# Tuning a nanobody against a Lactobacillus MerR-type protein

The starting design is a 117-residue nanobody (VHH) that lies across helices and loops of an HTH merR-type domain-containing protein from Lactobacillus. The target sequence may represent just one domain of that protein.

Target sequence: MTKYHIKDVSETMGISVYTLRYYEKIGVLSFVKRDENGVREFEPRDLVTLNTIECLKKTDMPLKDIKNYLNLIDDGISSADERLQMFVDQK

Starting nanobody: QVQLVESGGGLVQAGGSLRLSCAASGIIFSDWDMAWYRQDPGKQRALVARIYTDGDTDYDDSVKGRFTISRDNAKNTVHLQMNSLKPEDTAVYYCNAVNDDLRLGYWGQGTQVTVSS

Here is the predicted structure of the unmutated complex.
């Protein structure tokens, strides 16, 4: 299983380590796991989610709404209409 | 070599207080996030509190307002002030040090905290 570490993610995605930690603290990255030694490990799907966060930020979506959108992704396909409505409401 | 040595555990009555200490050696302490975890028999270690290199902190909801994590970079120590202790706080407490940039993490040997009713 391919694992990425926070420095690799920061360099690859162009997101500072401080921003990634902030995202984790406010619950936007609650899905990121830590290994048995406490070191953060990102999976490929976590990188996809981070890319989604960055794209949503470019639409000026508030972080609160981004967090809600991410929670709907965790609920699966059944929430697709709700996620679409969030984009419709965002100008 | 890296060593994390916990101290300050023991037996205390409910409502009492303990101060856990963890002395670190073999690392540039100011570059490492420090944390306290607890472990109940047969369970995985669970985060109690974490203090980052910039002094920001995170707490498990069950200890907010009762426990305070702090660090002293001059003495290479991290502390957990445990107030208003409850019997459910009984566990082995472990010091943890993590440097995400180096992809390294270390544990201490653990210190027993026992809270009697």
């Amino acid at each position: 299983m391919t694992k990425y570490h926070i420095k690799d993610v920061s360099e690859t995605m162009g997101i500072s380590v401080y921003t990634l930690r902030y995202y984790e603290k406010i619950g936007v990255l609650s899905f990121v796991k830590r290994d048995e030694n406490g070191v953060r490990e990102f999976e490929p799907r976590d990188l996809v989610t981070l890319n989604t966060i960055e794209c949503l930020k470019k639409t000026d979506m508030p972080l609160k709404d981004i967090k809600n959108y991410l929670n709907l992704i965790d609920d699966g396909i059944s929430s697709a209409d709700e996620r679409l409505q969030m984009f419709v409401d965002q100008k | 070599q890296v060593q994390l040595v916990e101290s300050g555990g023991g037996l205390v009555q409910a409502g009492g207080s303990l101060r856990l200490s963890c002395a670190a050696s073999g690392i540039i302490f100011s570059d490492w996030d420090m944390a306290w975890y607890r472990q109940d028999p047969g369970k995985q270690r669970a985060l109690v509190a974490r203090i980052y290199t910039d002094g920001d902190t995170d707490y498990d909801d069950s200890v907010k307002g009762r426990f305070t994590i702090s660090r002293d970079n001059a003495k290479n120590t991290v502390h957990l002030q445990m107030n208003s202790l409850k019997p459910e706080d009984t566990a082995v407490y472990y010091c943890n040090a993590v440097n995400d940039d180096l992809r390294l993490g270390y544990w201490g040997q653990g210190t027993q905290v026992t809270v009697s009713s």

Residues are numbered sequentially along each chain, without an antibody numbering scheme. CDR3 supplies much of the interface. Its N96 hydrogen bonds to the backbone of target N37, and V98 rests on target G38 and V39, all in one loop. Nanobody D100 lies against target I6 and engages target R40 through a salt bridge and a hydrogen bond to its backbone. Nanobody R103 sits on target H5 and pairs with target D8, while framework W107 covers target N37 and hydrogen bonds to the backbone of target E36.

CDR2 faces a target helix, with Y52 against target R21 and D56 forming a salt bridge with target K25. Nanobody R50 is close to another positive charge, target R34.

All structures and outcomes here come from computation, and none is a laboratory measurement. Each mutant is built from, and compared with, the best design so far, called the parent sequence.

## D56->T and G105->P

The double mutation D56->T and G105->P is predicted to diminish binding, so the starting design remains the parent sequence. In the parent, D56 pairs with target K25, and G105 in CDR3 only grazes target N37 and V39. The mutant cannot be placed reliably on the target, leaving no new contacts to interpret. Threonine removes a charge and proline restricts a backbone that glycine leaves flexible, but their effects cannot be separated.

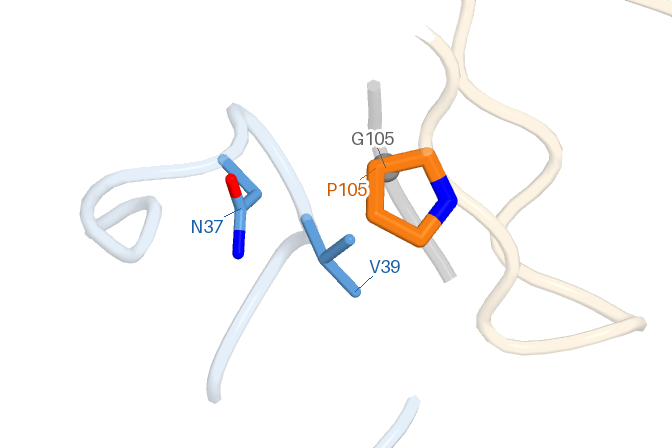
G105->P near target N37 and V39, with the old side chain in gray, the new one in orange and target residues in blue. In every panel, a dashed line is a polar contact in that particular model; a bond that most other predictions lack is treated as absent in the text.

## D100->V

With D100->V, computed binding goes down, and the mutation is dropped. The CDR3 aspartate touches target I6 and holds target R40 by both its charged side chain and its backbone. With valine, the calculation finds no dependable arrangement of the complex. A short, branched hydrocarbon could suit an isoleucine neighbor, but it offers nothing to an arginine's charge, which suggests that this site values an acid.

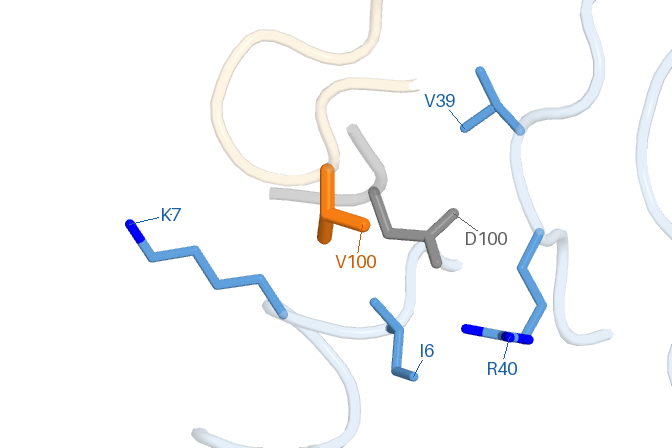
D100->V with target I6, K7, V39 and R40.

## V98->T and D100->Y

Combining V98->T with D100->Y is disfavored by the calculation, and neither is kept. Threonine puts a hydroxyl where valine rests on target G38 and V39, while tyrosine replaces the acid beside target R40 with a large neutral ring. The mutant's position on the target is again uncertain. The result fits a preference for an acid at position 100, although the change at 98 may also contribute.

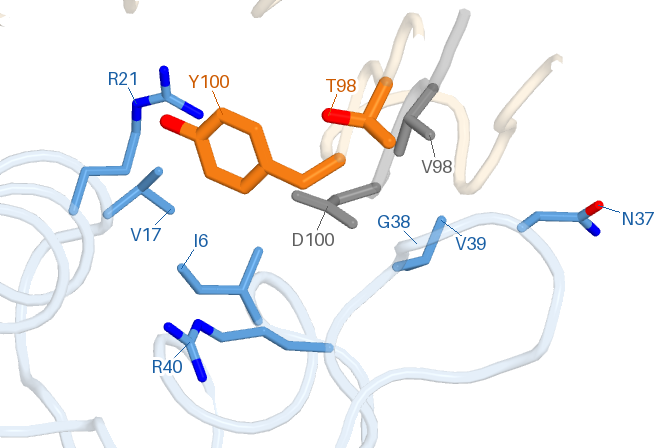
V98->T and D100->Y among target residues including I6, G38, V39 and R40.

## D58->E

The CDR2 mutation D58->E leaves computed binding essentially unchanged, and the parent sequence stands. Aspartate only brushes target K25, and the longer glutamate finds no lasting partner. Nanobody Y52 gains contact with that lysine, without a net benefit. Extending an acid at the edge of the interface appears to achieve little when it forms no salt bridge.

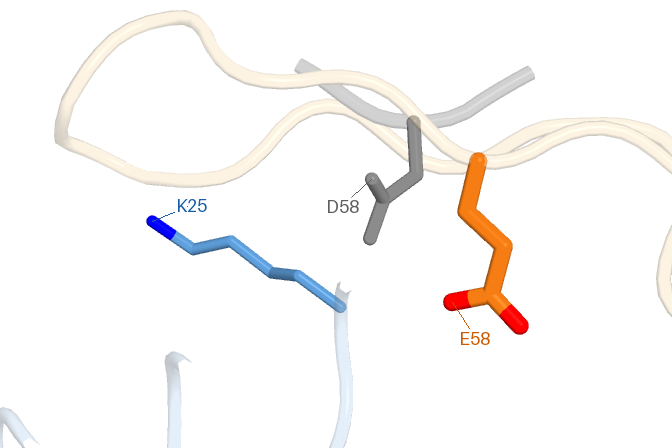
D58->E beside target K25.

## D58->N and D101->E

Together, D58->N and D101->E are predicted to boost binding greatly, and this mutant becomes the parent sequence. N58 gives up the faint contact with target K25 and makes no persistent new one. In CDR3, D101 scarcely reaches target K7, whereas E101 lies against both K7 and V17. Nanobody Y52 also settles onto target E24 and K25 and hydrogen bonds to E24.

Glutamate's extra methylene plausibly supplies the reach and nonpolar surface to meet the valine and the lysine's long chain. Neutralizing position 58 may help CDR2 settle as well. Since the mutations arrive together, the gain belongs to the pair.

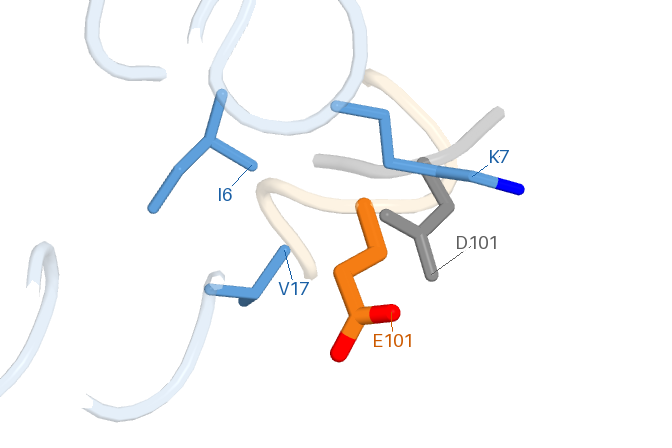
D101->E with target I6, K7 and V17.

## D100->E

In this parent, D100->E is predicted to destabilize the complex and is set aside. D100 now rests on target I6 and R40 and hydrogen bonds to the R40 backbone, with the like charge of target E24 nearby. Glutamate keeps the I6 contact and the hydrogen bond and forms salt bridges with target R34 and R40, although it no longer lies snugly against R40.

The neighbors shift too. Nanobody R50 loses its packing against target R34, and Y52 moves off target E24 and K25 onto R21. These losses may outweigh the new ion pairs, so a mutation is best read across the whole interface.

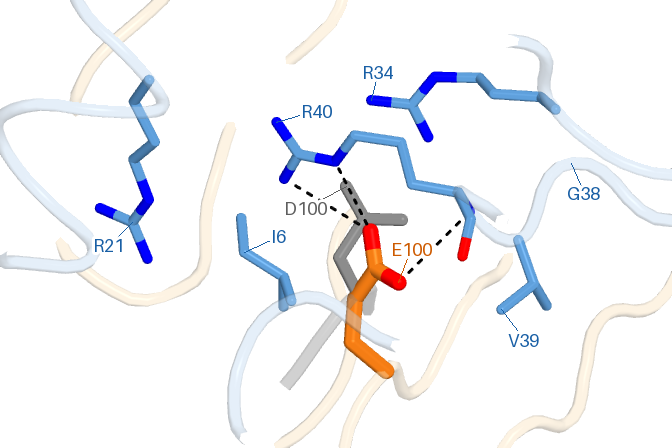
D100->E among target residues including I6, R34 and R40.

## R50->G

Computed binding goes down sharply with R50->G, which is not carried forward. The CDR2 arginine sits near the like charge of target R34, but it also packs against that residue. Glycine removes both the repulsion and the contact, and nanobody Y52 loses its hydrogen bond and packing with target E24. New salt bridges, from nanobody D33 to target R40 and from D100 to target R21, do not compensate. The bulk of residue 50 probably matters more than its awkward charge.

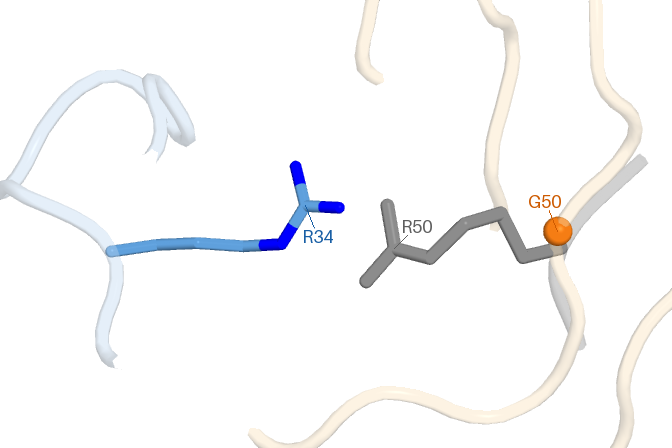
R50->G beside target R34.

## D33->I and D56->V

The pair D33->I and D56->V is computed to be strongly unfavorable, leaving the parent sequence in place. D33 in CDR1 forms a salt bridge with target R21 in the parent, while isoleucine makes no sustained contact. At position 56, valine loses the salt bridge to target K25 and only skims its side chain. Nanobody D100 picks up a salt bridge with target R34. Both mutations trade an engaged acid for a poorly engaged hydrocarbon, and this mutant cannot show which costs more.

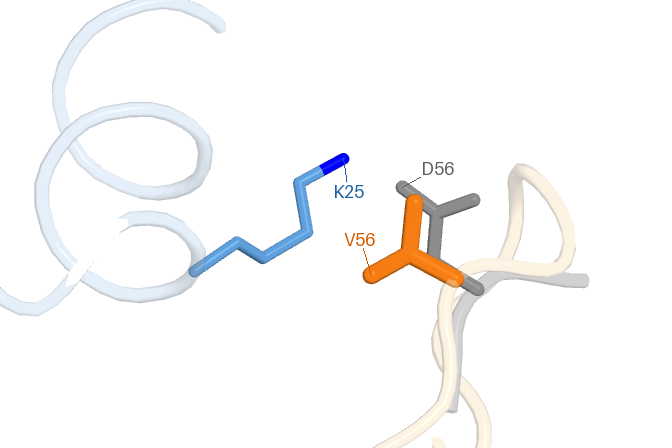
D56->V beside target K25.

## D33->G

On its own, D33->G is predicted to diminish binding severely and is rejected. Glycine has no side chain to reach target R21. Nanobody E101 forms a salt bridge with that arginine instead, yet the design does not recover. The inference is that R21 needs its countercharge delivered from position 33, where it may help fix the orientation of the nanobody.

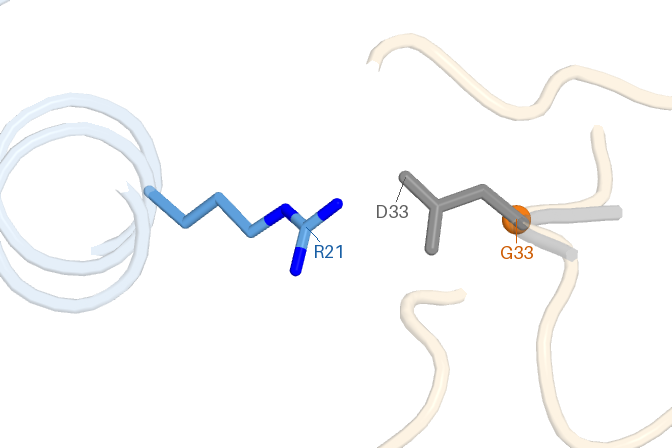
D33->G beside target R21.

## D56->Y

D56->Y is favored by the calculation and joins the parent sequence. Aspartate both touches target K25 and pairs with its charge, whereas tyrosine keeps only the packing. A lysine has a long hydrocarbon stem that can lie against an aromatic ring, and that broad surface may be worth more than an exposed salt bridge competing with water. The contacts alone do not establish the reason, but a negative charge appears dispensable here.

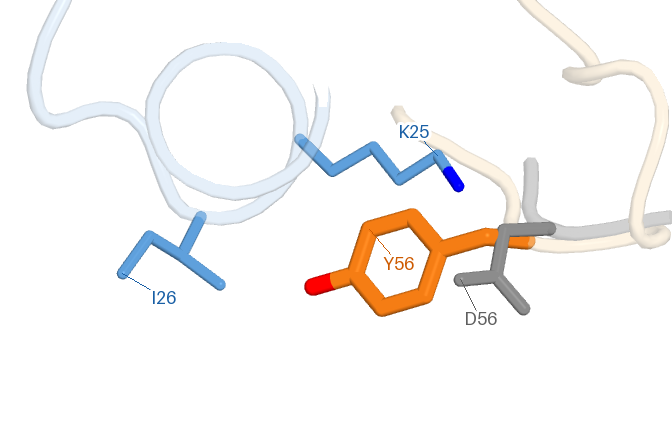
D56->Y with target K25 and I26.

## Y52->K and R103->E

Introducing Y52->K with R103->E is predicted to destabilize the complex markedly, and both are discarded. In the parent, Y52 covers target E24 and K25, while R103 rests on target H5 and pairs with target D8. No trustworthy binding geometry emerges for the mutant. Lysine removes a ring and brings positive charge toward a basic helix, and glutamate would face the like charge of D8. Either could be responsible.

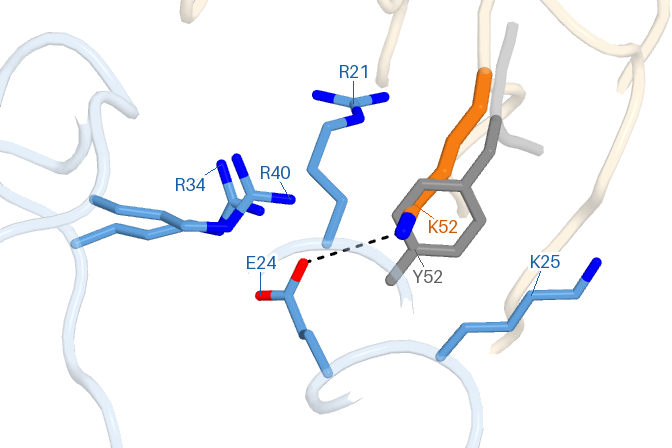
Y52->K among target residues including R21, E24 and K25.

## R103->K

The calculation is indifferent to R103->K, so arginine stays. Lysine maintains the contact with target H5 but loses the salt bridge with target D8. That particular ion pair therefore seems to add little, at least when the replacement is still long, positive and able to lie against the histidine.

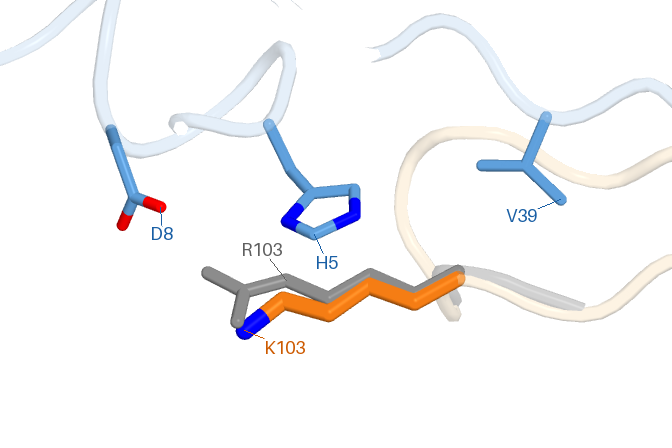
R103->K with target H5, D8 and V39.

## D33->S

D33->S is strongly disfavored by the calculation, and the aspartate is retained. Serine makes no stable contact with the target, and nanobody E101 again takes over the salt bridge to target R21. A small polar side chain thus fails to substitute, just as glycine does. The likely requirement is the carboxylate itself, whose charge and shape complement the tip of an arginine.

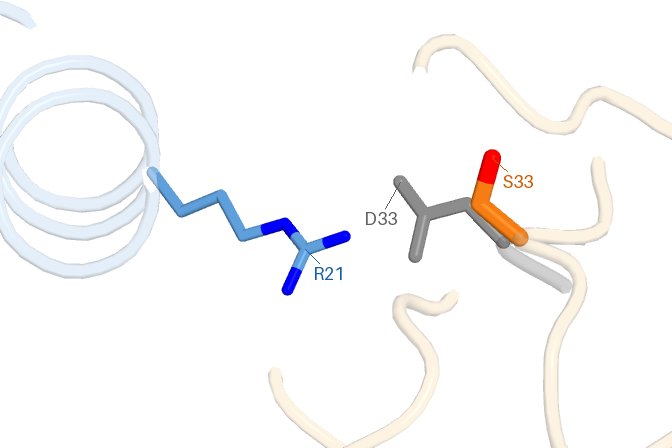
D33->S beside target R21.

## D54->N

Computed binding goes down with D54->N, and the parent sequence is unchanged. D54 in CDR2 forms a salt bridge with target K25, which the similarly sized but neutral asparagine does not replace with any regular contact. This points to charge as the useful property. With tyrosine at position 56, D54 may provide the countercharge that the lysine still needs.

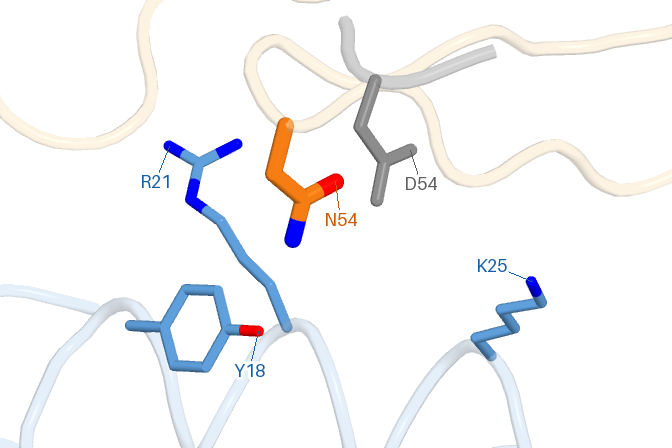
D54->N with target Y18, R21 and K25.

## R50->Y

R50->Y is computed to be roughly neutral and is not adopted. Tyrosine removes the like-charge pairing with target R34, packs against it, hydrogen bonds to it and reaches target F31. Nanobody L47 also meets F31, and D33 gains a salt bridge with target R40, while Y52 loses its packing on target E24. The added contacts bring no net predicted gain. Set beside the glycine mutant, this suggests that position 50 needs a large side chain against R34, with some freedom in its chemistry.

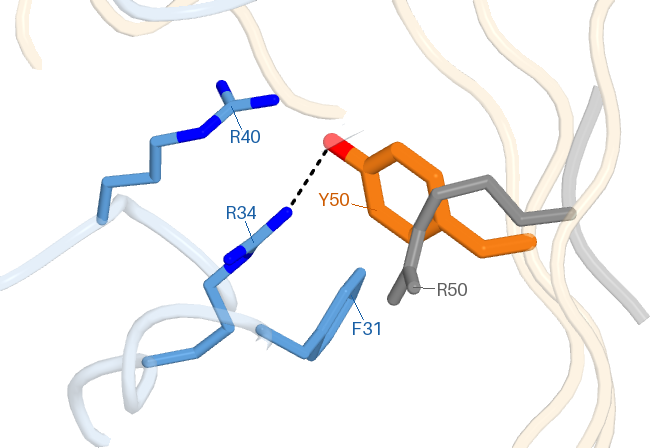
R50->Y with target F31, R34 and R40.

## D100->E alongside Y56

In the parent that carries Y56, D100->E is predicted to stabilize the complex, and it is carried forward. Glutamate preserves the aspartate's packing on target I6 and R40 and its hydrogen bond to the R40 backbone. It also reaches target V39 and forms a salt bridge with target R34.

The same mutation is unfavorable in the earlier parent, which differs only at position 56. This time nanobody R50 and Y52 lose no contacts. Y56 may steady CDR2 enough to accommodate the longer acid, showing how a mutation's effect can depend on its background.

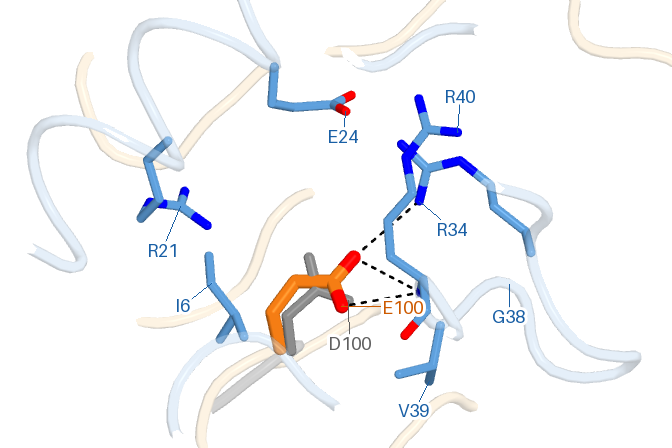
D100->E among target residues including I6, R34, V39 and R40.

## Y56->W

With Y56->W, computed binding holds about level, so tyrosine remains. Tryptophan still lies on target K25, extends to target I26 and hydrogen bonds to the K25 backbone. Why these additions bring no benefit is unclear from the contacts. Either aromatic ring appears to cover the lysine adequately.

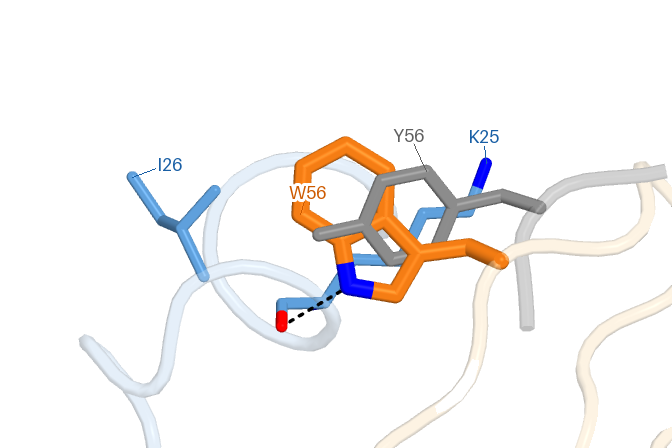
Y56->W with target K25 and I26.

## E100->L

E100->L is predicted to diminish binding and is not kept. Leucine touches the same target residues, I6, V39 and R40, but loses the salt bridge with target R34 and the hydrogen bond to the R40 backbone. Because the packing survives, the lost polar interactions are the likely cause, consistent with the earlier results for uncharged residues here.

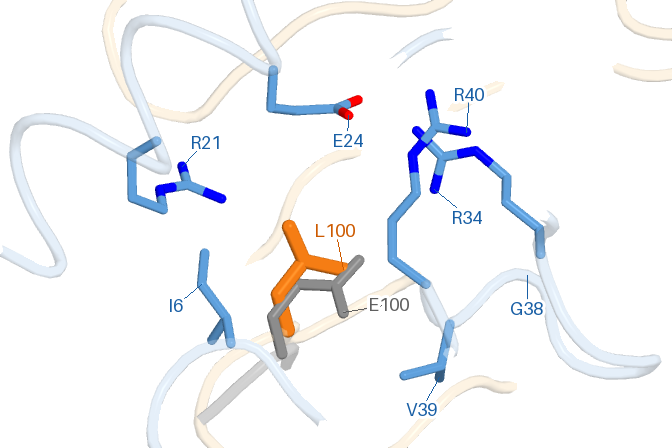
E100->L among target residues including I6, R34, V39 and R40.

## The resulting nanobody

The best design overall carries D56->Y, D58->N, D100->E and D101->E. It is predicted to bind far better than the start, with a confidently modelled interface in which N58 now hydrogen bonds to the backbone of target K25.

Final nanobody: QVQLVESGGGLVQAGGSLRLSCAASGIIFSDWDMAWYRQDPGKQRALVARIYTDGYTNYDDSVKGRFTISRDNAKNTVHLQMNSLKPEDTAVYYCNAVNEELRLGYWGQGTQVTVSS

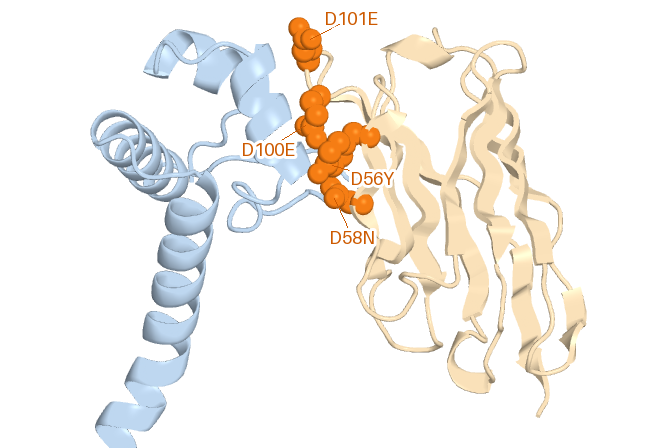
The whole final complex, with the target in pale blue, the nanobody in pale orange and side chains that differ from the start as orange spheres.

## What this target wants from a binder

The predictions favor acids placed against the target's basic residues: nanobody D33 at target R21, D54 at target K25, and an acid at position 100 near target R34 and R40. Glutamate is preferred at 100 in the background with Y56. E101, which lies on target K7 and V17, is favored together with N58.

They also favor large side chains for packing: tyrosine or tryptophan at 56 against target K25, and arginine or tyrosine at 50 against target R34. Position 103 accepts arginine or lysine over target H5. Nanobody Y52 on target E24 and K25, and N96, V98 and W107 along the target loop from E36 to V39, complete the modelled interface, although none is tested alone.

The changes to avoid, according to the calculations, are removing the charge at 33, 54 or 100, shrinking residue 50 to glycine, and combining lysine at 52 with glutamate at 103. Extra contacts do not by themselves raise predicted binding, particularly when neighboring residues lose theirs.